A phenylalanine at the end of a helix offers a binder both an aromatic ring and exposed backbone. It belongs to the target, an acyl carrier protein from Actinomycetes, and the binder is a nanobody. All structures and effects on binding here are computed, not measured.

Target: MATENTEPDKADTGPGTDPPPRPPQSHEEKVIAGIWAELLGVPDPPADVSFFQLGGYSLSLMRVGARLQEHFGLVVPIPDLFENVTVEAQAALVEKLFDQQLTELGE

Starting nanobody: QVKLEESGGGSVQAGGSLRLSCAASGHLSNPLYYGWFRQVPGKEREGVARITIGSGLTWYADSVRDRFTISQDNAKNTVYLQMNSLKLEDTAIYYCTLVQVREDNPYSSKAVWGQGTQVTVSS

Structure prediction before any mutation:
Amino acid sequence: MATENTEPDKADTGPGTDPPPRPPQSHEEKVIAGIWAELLGVPDPPADVSFFQLGGYSLSLMRVGARLQEHFGLVVPIPDLFENVTVEAQAALVEKLFDQQLTELGE
Amino acid sequence: QVKLEESGGGSVQAGGSLRLSCAASGHLSNPLYYGWFRQVPGKEREGVARITIGSGLTWYADSVRDRFTISQDNAKNTVYLQMNSLKLEDTAIYYCTLVQVREDNPYSSKAVWGQGTQVTVSS
């Protein structure tokens, strides 16, 4: 008798047909993945998996923001960090902030 | 207060080269990047190139990629723009900027601008 769903056990060993996580592709994604790998101790983080699913927590995400500032020359607002929790979302955020900083006039 | 002083502008025939310099003086508090922008009178100012002070990462507008090179000498607080293979459409006032983290809000930034230097490319 095969029951279709035993969530705790079957979720861990679920179908092998799930698509593999996406590797980083763009330059920004590769840089961000490197930052995550250093901070989390996870080699080759996928671009589409949440920072928190990889063992990150709030303080380590704020440390990512500091590393983004150092590398890209960007101030990243804390709400944007918590809204963009994959490598691919952070790469898109970096591009957006970069464009915003280039269009802002002196203050 | 930081001040920026630009130099190196002028007139050149198409195909020629110019090198712009921009020296920052005063107290630099937590600087993020230098940039070059340009403006043709009556049009919006557009970004040309930037360089991140900490990492040296560069960015270029598509219209200048492979012709212009931005560089920095952080010991002199100076940014440069080497402009090669100049075209008529490169004629503009060129401005340098330095962007720093705000002292009163570490989650925002503020730009300081130079006075601008004219670049004129003639056929």

Numbering is sequential along each chain, not by an antibody scheme. Initially, the binder's CDR2 surrounds that phenylalanine, target F72, while CDR1 meets target Q69 and G73 and CDR3 reaches target I78. Each candidate modifies the working design, the best so far, and is compared with it.

## Candidate 1

Problem: What does Y33Q in CDR1 do?

Solution: Predicted binding is weaker. The tyrosine only brushes target G73 and Q101, and the glutamine variant cannot be placed reliably, so contacts leave the loss unexplained.

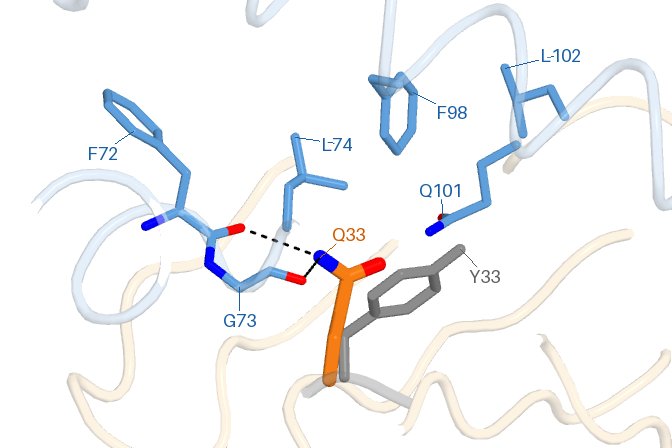
Y33Q near target G73 and Q101, with the old side chain gray, the new one orange and target residues blue. Here and below, any dashes link polar atoms that lie close in one sampled model; the text follows the consensus of the predictions, so the two can differ.

## Candidate 2

Problem: How does L32R/P106I, spanning CDR1 and CDR3, fare?

Solution: It underperforms in silico, with no dependable pose. Binder L32 rests against target Q69 and G73, while P106 grazes target V75. Charge may suit the leucine's spot poorly, but neither substitution is tested alone.

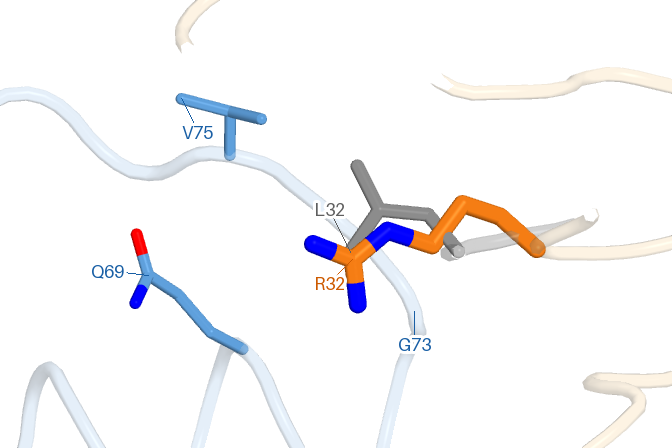
L32R near target Q69, G73 and V75.

## Candidate 3

Problem: What about an acid in CDR1, Y33E?

Solution: Computed binding goes down sharply, and the pose is uncertain. Glutamate fares worse than the similarly sized glutamine, suggesting that negative charge is unwelcome near target G73 and Q101.

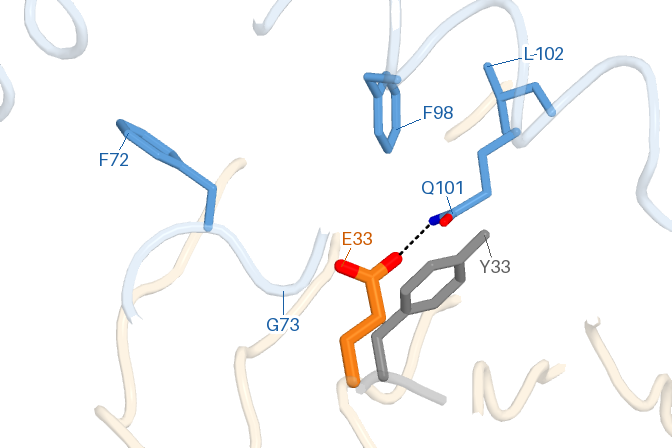
Y33E near target G73 and Q101.

## Candidate 4

Problem: What follows from T52V in CDR2?

Solution: It is expected to enhance affinity and is kept. Threonine hydrogen-bonds to the backbone of target F72; valine gives up that bond but packs against both F72 and G73. Nonpolar fit apparently outweighs the hydroxyl. Elsewhere, binder Y33 gains a hydrogen bond to target Q101, and binder R45 meets target G106.

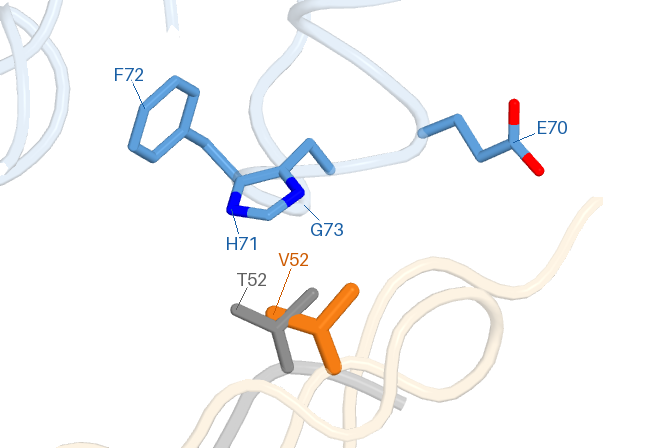
T52V beside target F72 and G73.

## Candidate 5

Problem: How does CDR3 respond to S109R?

Solution: Predicted binding is far weaker. Serine lightly touches target V75 and Q101, and a long, charged arginine may not fit there, though no reliable pose confirms this.

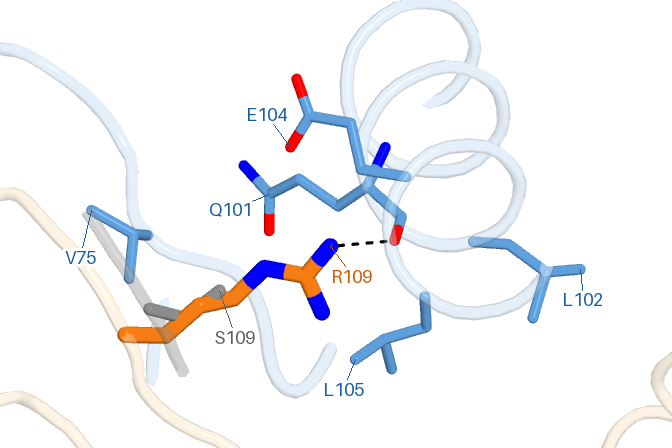
S109R near target V75, Q101 and L105.

## Candidate 6

Problem: What is the effect of Y107V in CDR3?

Solution: It is predicted to be deleterious. The tyrosine lies against target I78, whereas valine only skims target V75, probably lacking the ring's reach.

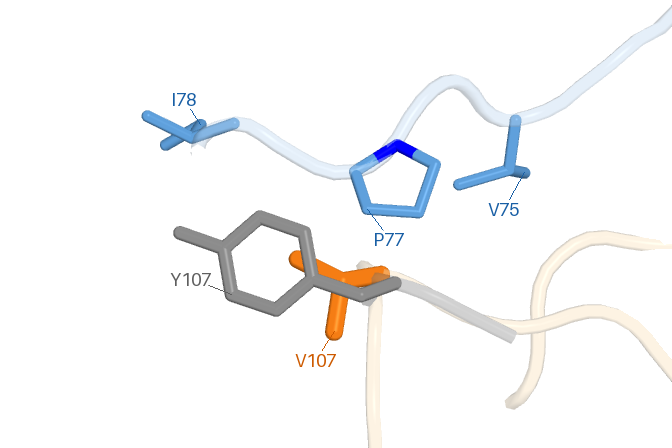
Y107V near target V75 and I78.

## Candidate 7

Problem: What does R50S/G54L/S55I/S108G, mostly in CDR2, bring?

Solution: It underperforms badly in silico and cannot be confidently positioned. Binder R50 and S55 hydrogen-bond to the target backbone at F72 and H71, respectively, while G54 and S108 make only glancing contact. Losing those bonds is a plausible cause, but the substitutions cannot be separated.

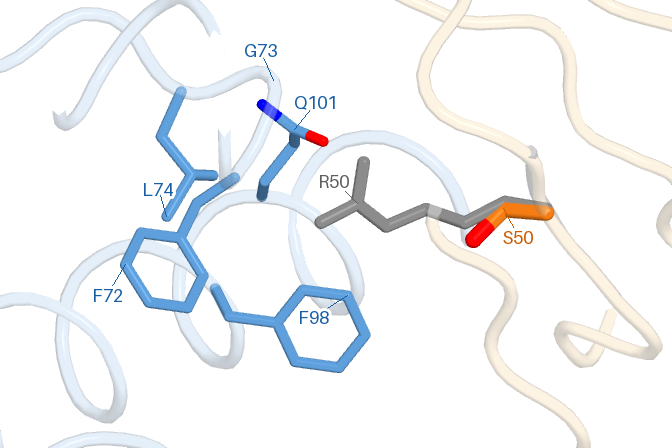
R50S near target F72 and F98, with the variant laid onto the earlier design's pose.

## Candidate 8

Problem: Does the methyl group added by S55T in CDR2 matter?

Solution: Computed binding goes down. Both residues contact target H71 and hydrogen-bond to its backbone, so the contacts do not explain the preference for serine.

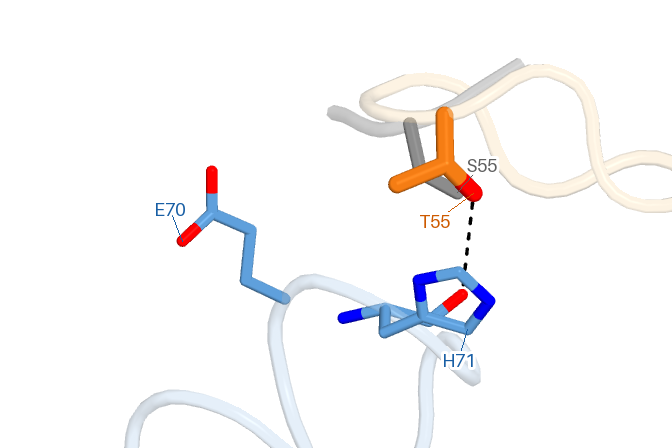
S55T beside target E70 and H71.

## Candidate 9

Problem: How does L32M/Y33L/S55G/S108T, across all three CDRs, perform?

Solution: It is expected to reduce affinity greatly, and its pose is unresolved. Leucine cannot reproduce the hydrogen bond from binder Y33 to target Q101, and glycine lacks a hydroxyl for target H71. Either loss may contribute.

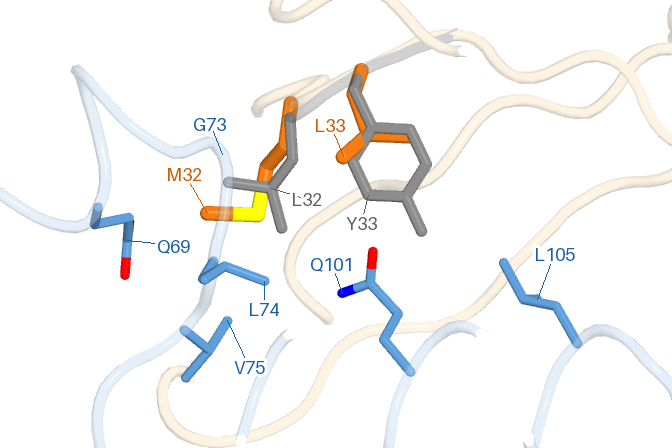
Y33L and L32M near target Q69, G73 and Q101, overlaid on the earlier design's pose.

## Candidate 10

Problem: What comes of exchanging CDR2 aromatics with W59Y?

Solution: Predicted binding is weaker. Tryptophan spans target F98 and L102, while tyrosine reaches only F98, so this hydrophobic patch seems to need the larger ring. Binder Y33 and R45 also lose their respective contacts with target Q101 and G106.

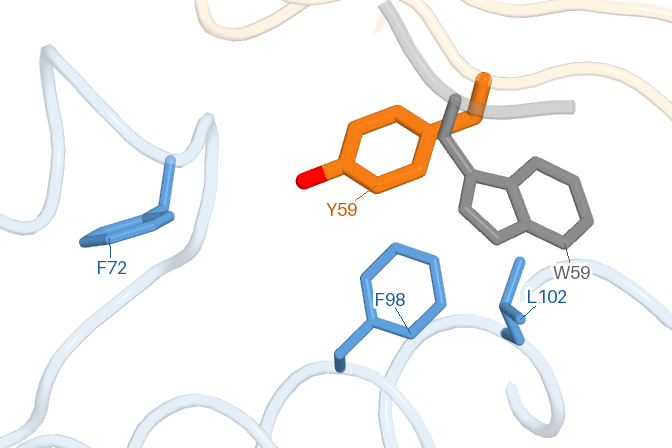
W59Y near target F98 and L102.

## Candidate 11

Problem: What happens with L57E/Y107F, in CDR2 and CDR3?

Solution: The pair outperforms the working design in silico and is carried forward. Leucine leans on target F72; glutamate instead hydrogen-bonds to target H27 and H71, whose rings can donate to a carboxylate. Phenylalanine preserves the contact with target I78. The new bonds may explain the gain, though neither substitution is isolated.

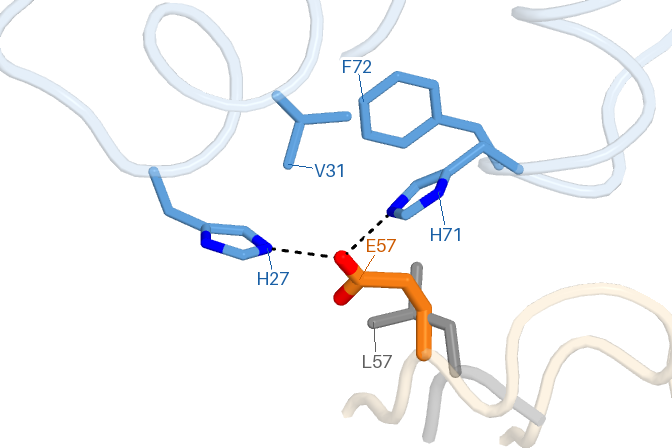
L57E near target H27, H71 and F72.

## Candidate 12

Problem: What does G54K in CDR2 change?

Solution: Computed binding goes up, and the lysine stays. Glycine scarcely reaches target E70, whereas lysine lies along it and forms a salt bridge, the likely source of the gain.

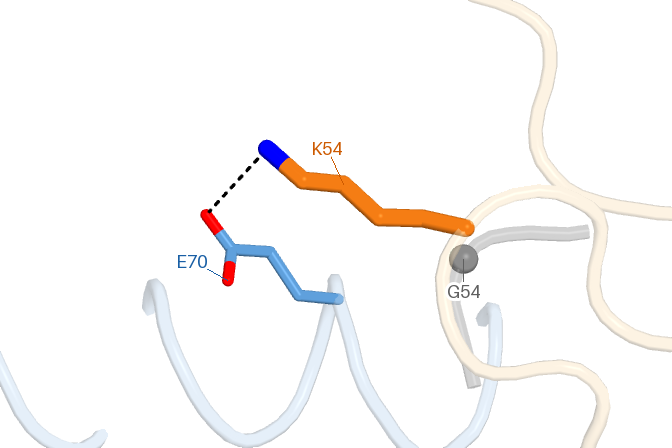
G54K beside target E70.

## Candidate 13

Problem: How does Y33S/V52Y/E57A/S108A, touching every CDR, compare?

Solution: It is predicted to be strongly deleterious, with no trustworthy pose. Alanine cannot keep binder E57's bonds to target H27 and H71, and tyrosine may crowd target F72 and G73 where valine fits. Each substitution's share is unknown.

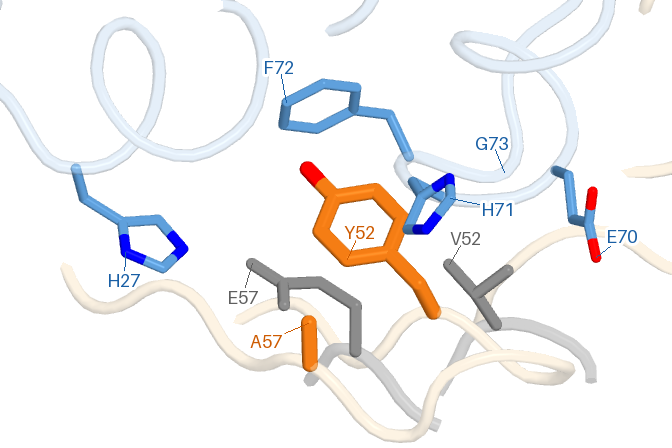
V52Y and E57A near target H27, H71, F72 and G73.

## Candidate 14

Problem: What results from swapping acid for amide with E57Q in CDR2?

Solution: The swap is expected to reduce affinity. Glutamine still hydrogen-bonds to target H27 and H71 but no longer packs against them. Binder K54 loses its salt bridge to target E70, although binder R45 gains a backbone hydrogen bond with target G106. Glutamate's charge or fit therefore seems to matter beyond hydrogen bonding.

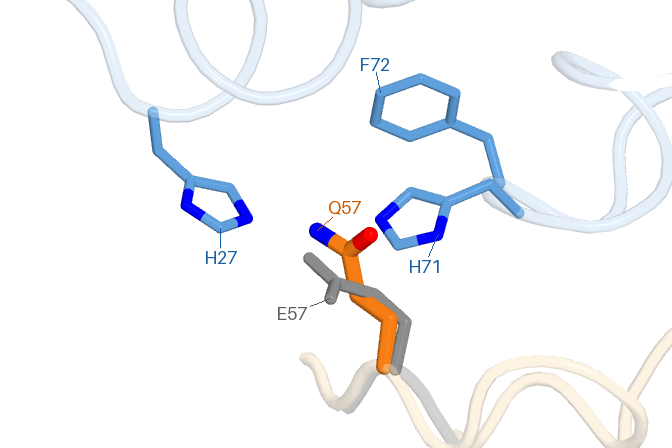
E57Q near target H27 and H71.

## Candidate 15

Problem: Where does S29P/Y33S/N105D/S109T, in CDR1 and CDR3, lead?

Solution: Predicted binding is stronger, and all four join the working design. Binder T109 trades serine's hydrogen bond to target Q101 for packing against target V75. Binder S33 gives up tyrosine's packing with target G73, Q101 and L105, while binder R50 gains a hydrogen bond to Q101, perhaps using the freed space. Binder positions 29 and 105 make no lasting contact before or after. No single substitution can be credited.

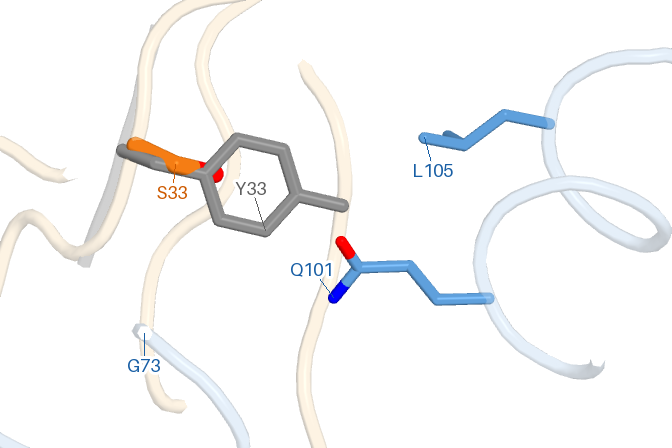
Y33S near target G73, Q101 and L105.

## Candidate 16

Problem: What does L32M/V52P, in CDR1 and CDR2, do?

Solution: Computed binding goes down steeply. Methionine adds target L74 to leucine's contacts, and binder V99 meets target Q101, but proline keeps only target F72 and loses G73. Proline may also distort CDR2, though the methionine could share responsibility.

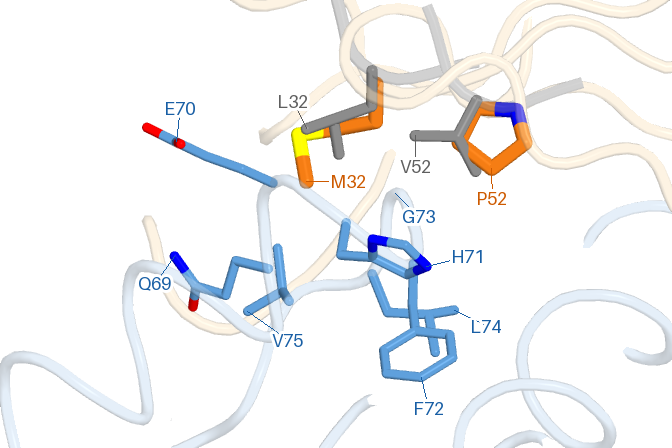
L32M and V52P near target Q69, F72, G73 and L74.

## What the target wants

The best design is candidate 15, carrying S29P/Y33S/T52V/G54K/L57E/N105D/Y107F/S109T. Its predicted binding is far stronger than the starting nanobody's, and its interface is modelled with confidence.

Final nanobody: QVKLEESGGGSVQAGGSLRLSCAASGHLPNPLSYGWFRQVPGKEREGVARIVIKSGETWYADSVRDRFTISQDNAKNTVYLQMNSLKLEDTAIYYCTLVQVREDDPFSTKAVWGQGTQVTVSS

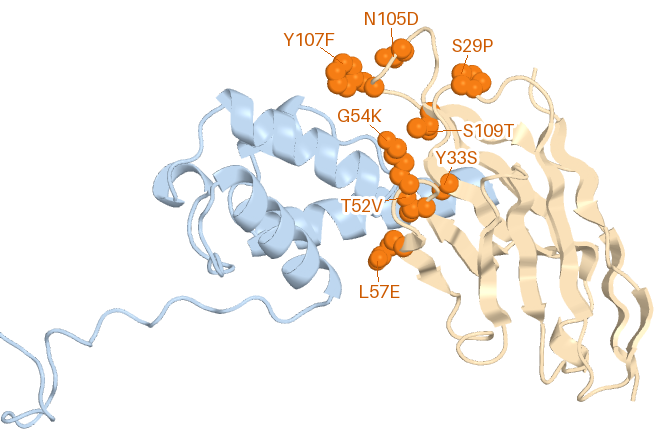
The final complex, with the target pale blue, the binder pale orange and side chains that differ from the start as orange spheres.

The predictions favor a CDR2 fitted around the helix end at target F72. Binder R50 and S55 hydrogen-bond to exposed backbone, and compact, nonpolar V52 covers target F72 and G73. Binder E57 engages target H27 and H71, and K54 lies against target E70, although the final model shows packing without the salt bridge.

Around this core, they favor hydrophobic side chains: binder W59 across target F98 and L102, L32 against target Q69 and G73, and an aromatic ring at 107 reaching target I78. Binder T109 also contacts target V75, while binder F37, V99 and W113 surround target L105.

In the binder, they disfavor glutamine or glutamate at 33, arginine at 109, smaller side chains at 59 and 107, and even the conservative S55T and E57Q. Tyrosine or proline at 52 and the loss of R50 also look unfavorable, though that evidence comes only from combined substitutions.